Nanobody substitutions against a Bacteroides fragilis Arm domain

The target was an Arm DNA-binding domain-containing protein from Bacteroides fragilis. Its site spanned strands, loops and helices, mixing lysines and arginines with hydrophobic side chains. All structures and binding effects here were model predictions, and experiments might show otherwise.

Target sequence: MANLFITIVPTKKMLNGKHKVRIAVSHNLATRYIPTNIIIDAENEFKNGKVVKRPDKDILNARLKKIYDMYYERCMKIEYANTLTCTQLIKYCIFAESR

Starting nanobody: QVQLVESGGGLVQAGGSLRLSCAASGNISFLALMGWYRQTPGSQRELVATILTADYADAGNTNYVDSVKGRFTISGDNAKNTVYLQMSSLKPEDTAVYYCNLDSQLDDGDDEYDYWGQGTQVTVSS

Co-folded model of the target and the binder:
């Protein structure tokens, strides 16, 4: 069963030093990090799976929840998921019509 | 190895329109986030628009810098691994080199797969 969570990867900064928020997918002993279009200015603006310390945090957290719920629902509907690698599972989550 | 090729730039009068295209080719396992950035000399690259390729059913899949909202539209064609930027009501301030970006998923311990095109010039005359 895949495990999904919202995170940043602090060592993987954008060219301007900002951070993309990502959806981590852990499956069959591997973890992959799917990027989102949610960008924060500094590492300290993210804590415990949430954007913090900025005026638009509630809007950004709502967008992140929509993205998370979409990936979660797609991942949980995949038949025979235990036969897939993490990369294969993610491919089906991104391209929903390939199943 | 991924290559991004931008096209559709050029010279246009203020108020005019251009459509930029970015085709991704090479060893692509899947797409996750693509977008357009722009840069003027002496400045950092600025985000213009992004599209999250995994969810085409929700308007929240796109993001725009405020200065282009209502004038620019990003769209994608996953069958062609291509994204588009429809630019309308162009202003001289939109003059820049426009870069396509692809951010694919990361593996544990690997560098970020952040790919860039070579850029296409957009010049808007007053």
């Amino acid at each position: 069963m895949a495990n999904l969570f919202i995170t940043i990867v602090p060592t993987k900064k954008m060219l301007n030093g900002k951070h993309k928020v990502r959806i981590a997918v852990s499956h069959n002993l591997a973890t992959r990090y799917i990027p989102t279009n949610i960008i924060i200015d500094a590492e300290n603006e993210f804590k415990n799976g949430k954007v913090v310390k900025r005026p638009d945090k509630d809007i950004l957290n709502a967008r992140l929840k929509k993205i998370y719920d979409m990936y979660y629902e797609r991942c949980m509907k995949i038949e025979y998921a235990n036969t897939l690698t993490c990369t294969q599972l993610i491919k089906y989550c991104i391209f929903a019509e390939s199943r | 190895q991924v290559q991004l090729v931008e096209s559709g730039g050029g010279l246009v009068q203020a108020g005019g329109s251009l459509r930029l295209s970015c085709a991704a080719s090479g060893n692509i396992s899947f797409l996750a986030l693509m977008g357009w950035y722009r840069q003027t000399p002496g400045s950092q690259r600025e985000l213009v628009a992004t599209i999250l390729t995994a969810d085409y059913a929700d308007a929240g899949n796109t993001n725009y810098v405020d200065s282009v909202k209502g004038r620019f539209t990003i769209s994608g064609d996953n069958a062609k691994n291509t994204v588009y930027l429809q630019m309308s009501s162009l202003k001289p301030e939109d003059t820049a080199v426009y870069y396509c970006n692809l951010d694919s998923q990361l593996d544990d311990g690997d560098d970020e797969y952040d790919y860039w095109g070579q850029g296409t010039q957009v010049t808007v005359s007053s």

Residues were numbered sequentially along each chain, with no antibody scheme. Every substitution was made in the nanobody, and each variant was built on and compared with the best design so far, the incumbent.

The first variant was L31F+D103R+L106M. In CDR3, Asp103 had formed salt bridges with target Lys20 and Arg22, while Leu106 and CDR1's Leu31 only grazed the target. The variant was predicted to reduce affinity and had no reliable pose. Arginine beside those basic residues was a plausible cause, though not an isolated one.

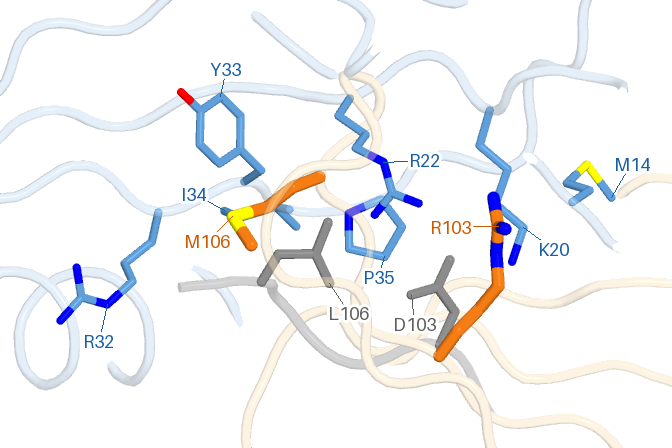
L106M and D103R laid onto the earlier pose near target Lys20, Arg22, Arg32 and Tyr33, with old side chains gray, new ones orange and target residues blue. The close-ups each come from a single predicted structure, whose polar contacts are dashed; the description keeps to bonds found in a majority of the models.

A54V changed a CDR2 alanine that lay against target Tyr71 and Ile94, its backbone hydrogen-bonded to Arg74. This variant was expected to fall short of the incumbent in binding. The model could not place it with confidence, perhaps because branched valine needed more room than the helices allowed.

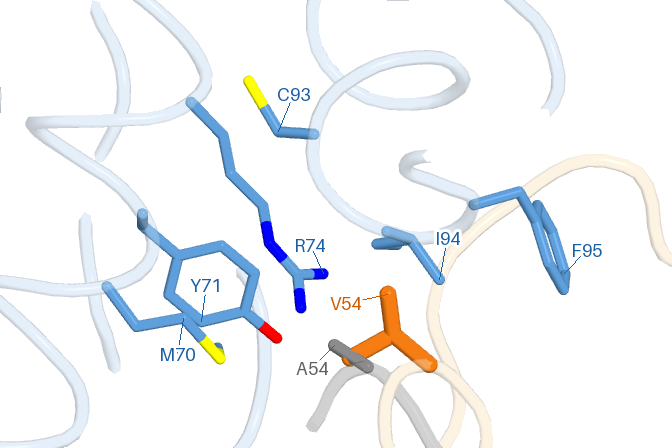
A54V laid onto the earlier pose near target Tyr71, Arg74 and Ile94.

L33M replaced a CDR1 leucine resting on target Lys20, Pro35, Thr36 and Asn37. Predicted binding was worse than the incumbent's, and the pose was uncertain. Methionine is also hydrophobic, so leucine's shape and lower flexibility probably mattered.

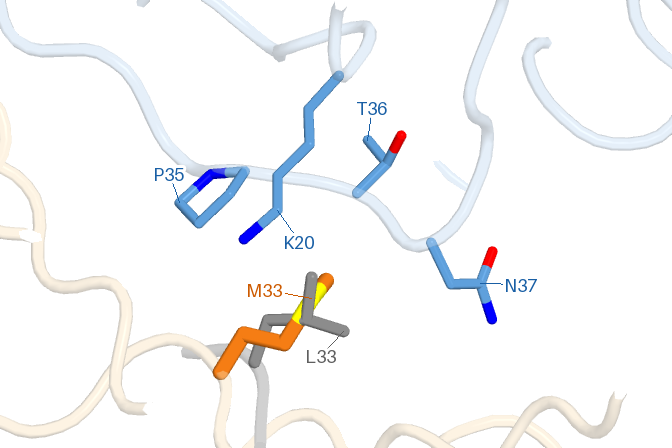
L33M with target Lys20, Pro35, Thr36 and Asn37.

F30S+D103F+L106D altered CDR1's Phe30, which lay on target Lys91 and Phe95, along with salt-bridging Asp103 and peripheral Leu106. It was predicted to lower affinity, and no dependable complex emerged. Losing either the aromatic packing or the acidic charge could have been responsible.

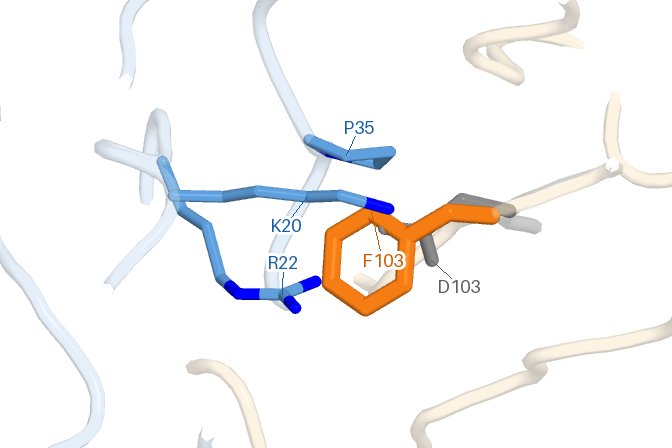
D103F laid onto the earlier pose near target Lys20, Arg22 and Pro35.

A32Y enlarged a CDR1 alanine that sat against target Pro35. The variant was expected to bind less well than the incumbent. Its placement was unresolved, and the likely reason was that a ring could not fit where a methyl group had sat.

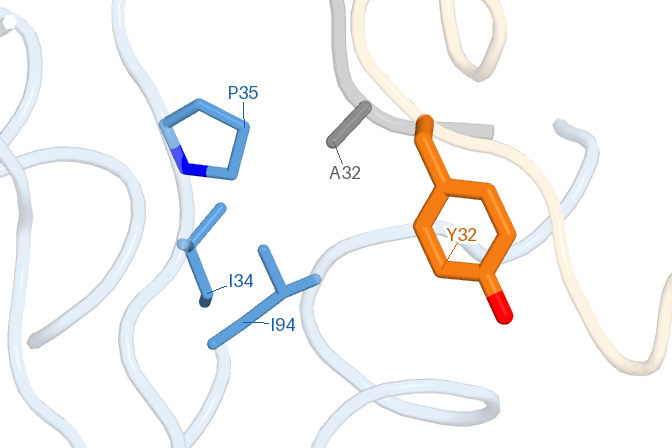
A32Y with target Ile34, Pro35 and Ile94.

L52V+D108R changed CDR2's Leu52, which contacted target Thr36 and Ile67, and CDR3's Asp108, which brushed Thr31, Arg32 and Tyr33. The prediction came out worse, without a trustworthy pose. Valine may have lacked leucine's reach, or the new arginine may have been repelled by target Arg32.

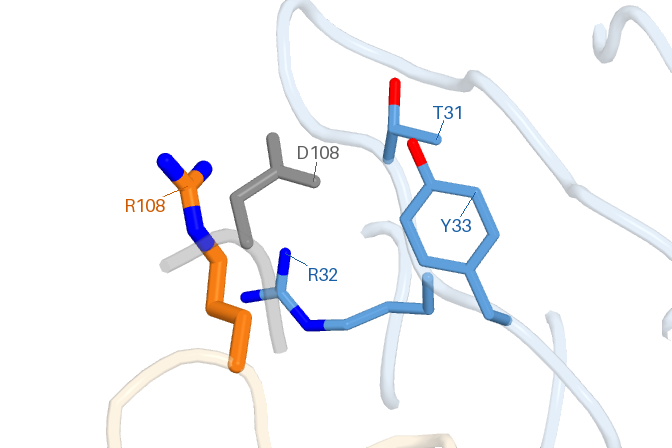
D108R laid onto the earlier pose near target Thr31, Arg32 and Tyr33.

D58E+D103M+D111A replaced three aspartates. CDR2's Asp58 had paired with target Lys66 and Asp103 with Lys20 and Arg22, while Asp111 had no stable partner. Affinity was predicted to fall, and the binding mode was unclear. Removing negative charge from CDR3 probably hurt against this basic surface, but the longer acid at 58 could not be excluded.

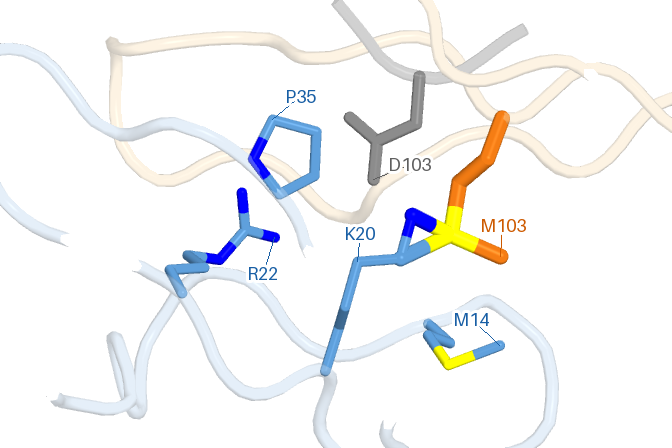
D103M with target Lys20, Arg22 and Pro35.

F30Y+L52V+S104V combined changes to Phe30, on target Lys91 and Phe95, to Leu52, on Thr36 and Ile67, and to Ser104, which made no lasting contact. The variant was expected to trail the incumbent in binding and could not be positioned reliably. The recurrence of L52V cast suspicion on it without clearing the others.

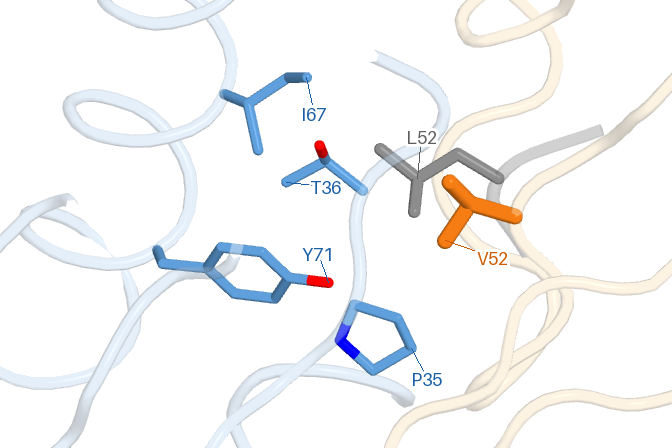
L52V laid onto the earlier pose near target Thr36 and Ile67.

Q105Y+D111E+E112D lay wholly in CDR3. Gln105 had skimmed the target strand from Arg32 to Pro35, Asp111 had no regular contact, and Glu112 grazed target Lys12. Predicted binding was better, and this became the incumbent. Tyr105 packed against target Arg32 and Ile90, while the exchanged acids gained nothing evident. Binder Leu31 also settled on target Phe95, and binder Leu106 on Val9 and Tyr33. The ring's broader packing surface was the likeliest explanation, although it was not tested alone.

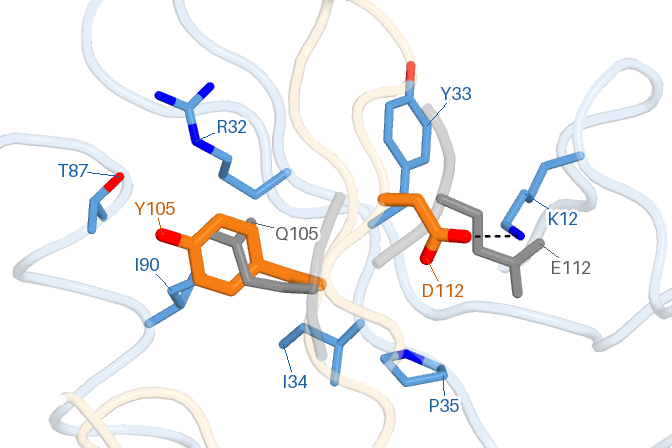
Q105Y and E112D with target Lys12, Arg32, Tyr33 and Ile90.

I28N+D107N+D112V changed CDR1's Ile28, at the edge of target Phe95, and CDR3's Asp107 and Asp112, which lay against Arg32 and brushed Lys12, respectively. It was predicted to leave affinity about the same, so the incumbent stayed. Asn107 kept the packing and hydrogen-bonded to target Arg32, Asn28 grazed Lys91, and Val112 had no steady partner. The new bond may have offset the lost charges.

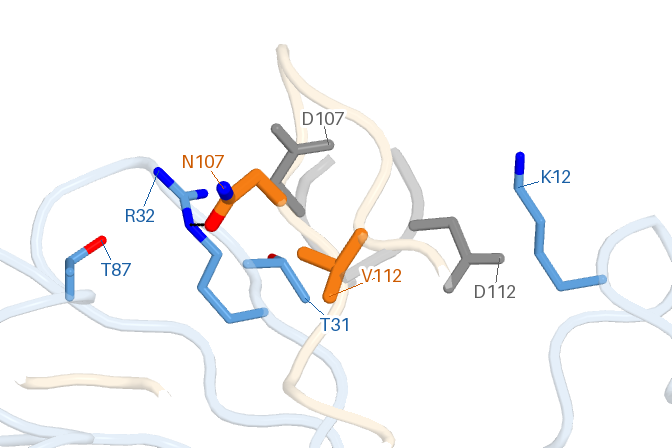
D107N and D112V with target Lys12 and Arg32.

D114S replaced a CDR3 aspartate that had no persistent contact in the incumbent, though it had paired with target Lys20 in the starting design. The variant was expected to fall far short in binding and had no credible pose. The incumbent's contacts did not explain this, but the acid may have supplied electrostatic attraction or supported the loop's shape.

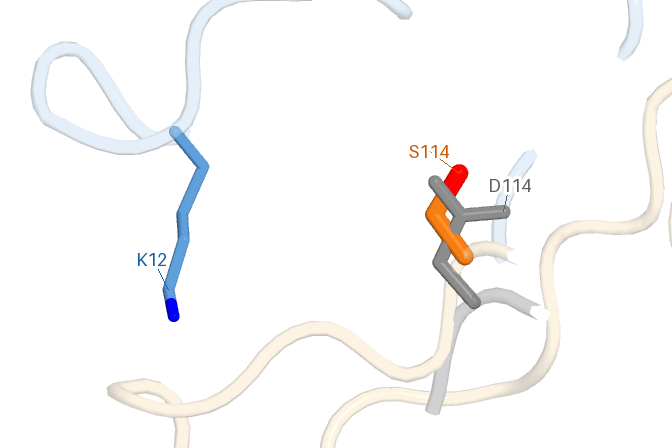
D114S with target Lys12.

F30M+L52I+D103K altered Phe30, now on target Thr87, Leu52, still on Thr36 and Ile67, and Asp103, which paired with Lys20 and touched Pro35. The prediction was far worse, with the complex left uncertain. Lysine facing lysine was an obvious suspect, but either hydrophobic replacement could also have spoiled the fit.

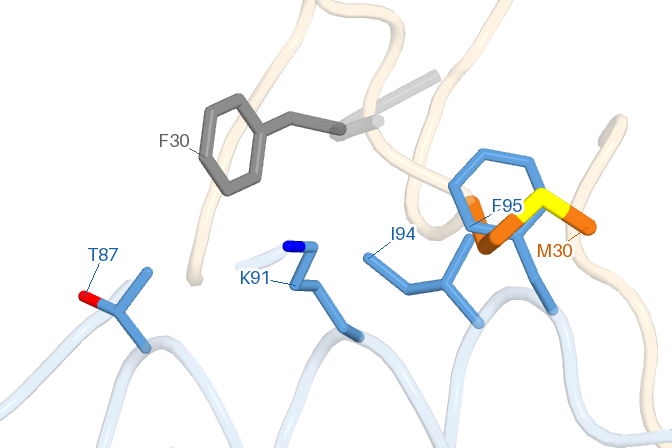
F30M laid onto the earlier pose near target Thr87, Lys91, Ile94 and Phe95.

A54Q changed the alanine then lying against target Met70 and Tyr71, with its backbone bonded to Arg74. It was predicted to reduce affinity sharply, and no firm placement resulted. Together with the valine result, this suggested too little room for larger side chains, whether polar or hydrophobic.

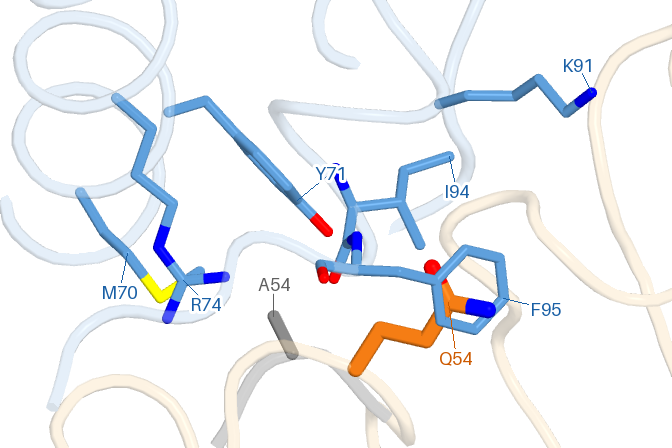
A54Q laid onto the earlier pose near target Met70, Tyr71 and Arg74.

L31I moved the branch point of a leucine that rested on target Phe95. The variant was expected to surpass the incumbent in binding and was carried forward. Ile31 only brushed target Ile94 and Phe95, while framework Gln44 gained contact with target Asn16. The lighter local contact did not explain the gain, which might have come from a change in CDR1 conformation.

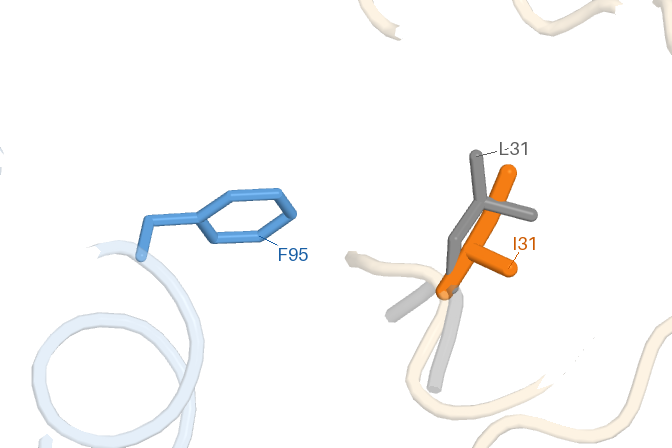
L31I with target Phe95.

L52I+T53S changed neighbors in CDR2, where Leu52 contacted target Thr36 and Ile67, and Thr53 grazed Ile94 and Phe95. Predicted binding was far worse, and the model settled on no convincing pose. Every variant carrying valine or isoleucine at 52 had lost ground, suggesting that branching next to the backbone fitted poorly, though neither was tried alone.

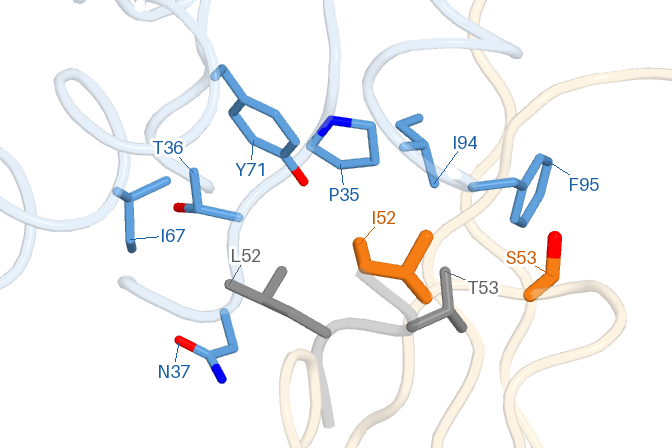
L52I and T53S with target Thr36, Ile67, Ile94 and Phe95.

M34A+T53S shortened CDR1's Met34, which had no stable target contact, and Thr53, at the fringe of target Ile94 and Phe95. The pair was predicted to enhance affinity greatly and became the incumbent. Ala34 still lacked a partner and Ser53 only grazed Ile94, but the pose shifted. Binder Ser29 now hydrogen-bonded to target Lys91, binder Thr50 to target Asn37, and binder Tyr105 to the backbone of target Tyr33. Packing was lost between binder Gln44, Asn63 and Tyr105 and target Asn16, Asn37 and Arg32, respectively. The smaller side chains may have let the loops reseat, though their shares could not be separated. The result also pointed to L52I as the problem in the preceding variant.

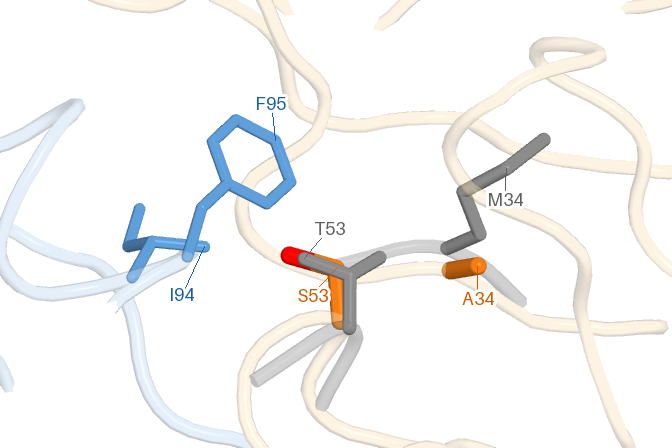
T53S and M34A with target Ile94 and Phe95.

Y105D replaced the tyrosine that bonded to the target's Tyr33 backbone and lay against Thr87. The variant was expected to bind far more weakly than the incumbent. Asp105 formed a salt bridge with target Lys12 and a backbone hydrogen bond with Arg22, and binder Leu106 took up contacts from Arg32 to Ile34. However, binder Phe30 lost target Thr87 and Ile90, and binder Asp110 lost its backbone bond to Arg32. Tyrosine had apparently maintained an arrangement worth more than the new charge pair.

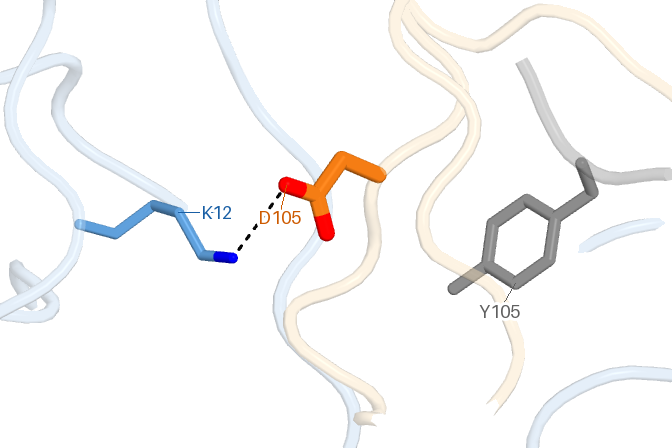
Y105D with target Lys12, the old binder laid onto the new pose.

L33I+A57L+G109D changed Leu33, on target Lys20 and Pro35 through Asn37, CDR2's Ala57, which had no steady contact, and CDR3's Gly109, whose backbone bonded to target Thr87. The prediction was worse than for the incumbent. Ile33 retained only Pro35 and Asn37, and neither Leu57 nor Asp109 held a partner. In the shifted pose, binder Tyr105 and Leu106 gained packing, but the bonds from binder Ser29 and Thr50 disappeared, as did binder Ala54's contact with target Tyr71. A poorer fit at 33 or the loss of glycine's backbone freedom could have been the cause.

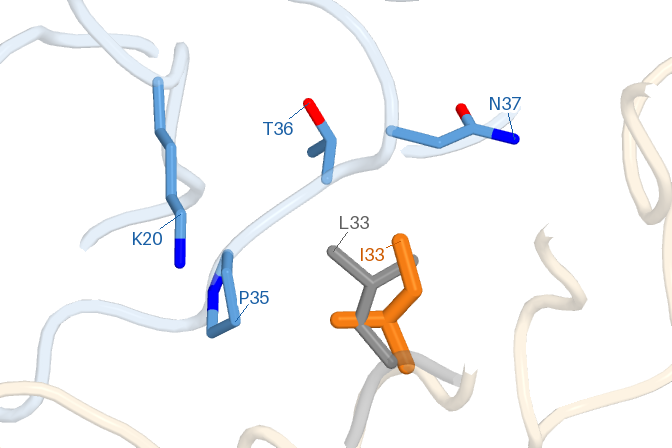
L33I with target Lys20, Pro35, Thr36 and Asn37.

The best design overall carried L31I+M34A+T53S+Q105Y+D111E+E112D. It was predicted to bind far better than the starting nanobody, with a confidently modelled interface.

Final nanobody: QVQLVESGGGLVQAGGSLRLSCAASGNISFIALAGWYRQTPGSQRELVATILSADYADAGNTNYVDSVKGRFTISGDNAKNTVYLQMSSLKPEDTAVYYCNLDSYLDDGDEDYDYWGQGTQVTVSS

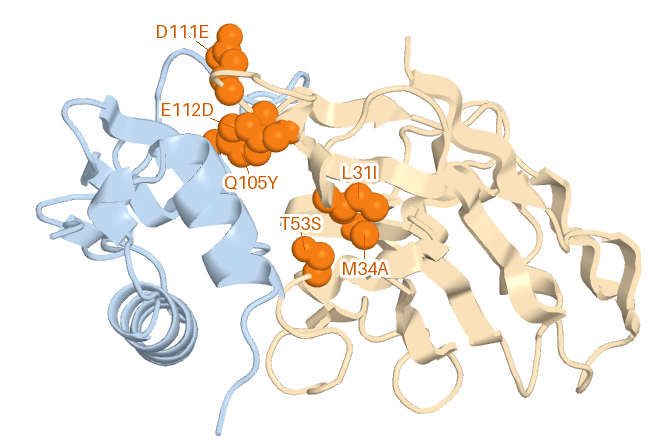
The final complex, with the target pale blue, the binder pale orange and side chains that differed from the start as orange spheres.

The predictions favored close-fitting hydrophobic side chains in CDR1 and CDR2. Binder Phe30 covered the target helix from Thr87 to Phe95, Leu33 lay across Lys20 and Pro35 through Asn37, and Leu52 reached Ile67. Alanine suited position 32, against target Pro35, and position 54, against Met70, Tyr71 and Ile94. Isoleucine was preferred to leucine at 31, and the small Ala34 and Ser53 were favored as a pair. Polar groups completed the fit, with binder Ser29 bonding to target Lys91, and binder Thr50, Asn61 and Asn63 to target Asn37.

In CDR3, the predictions favored tyrosine at 105 and acids facing the target's basic residues. Binder Asp103 and Asp114 paired with Lys20, Asp110 with Arg32, Glu111 with Lys12, and Asp112 with Arg22, although neutral residues at 107 and 112 had been tolerated together in an earlier pose. Single substitutions argued against enlarging Ala32 or Ala54, putting methionine at 33 or aspartate at 105, and removing the acid at 114. Combined substitutions argued, less conclusively, against replacing Phe30, Leu52, Asp103 or Gly109.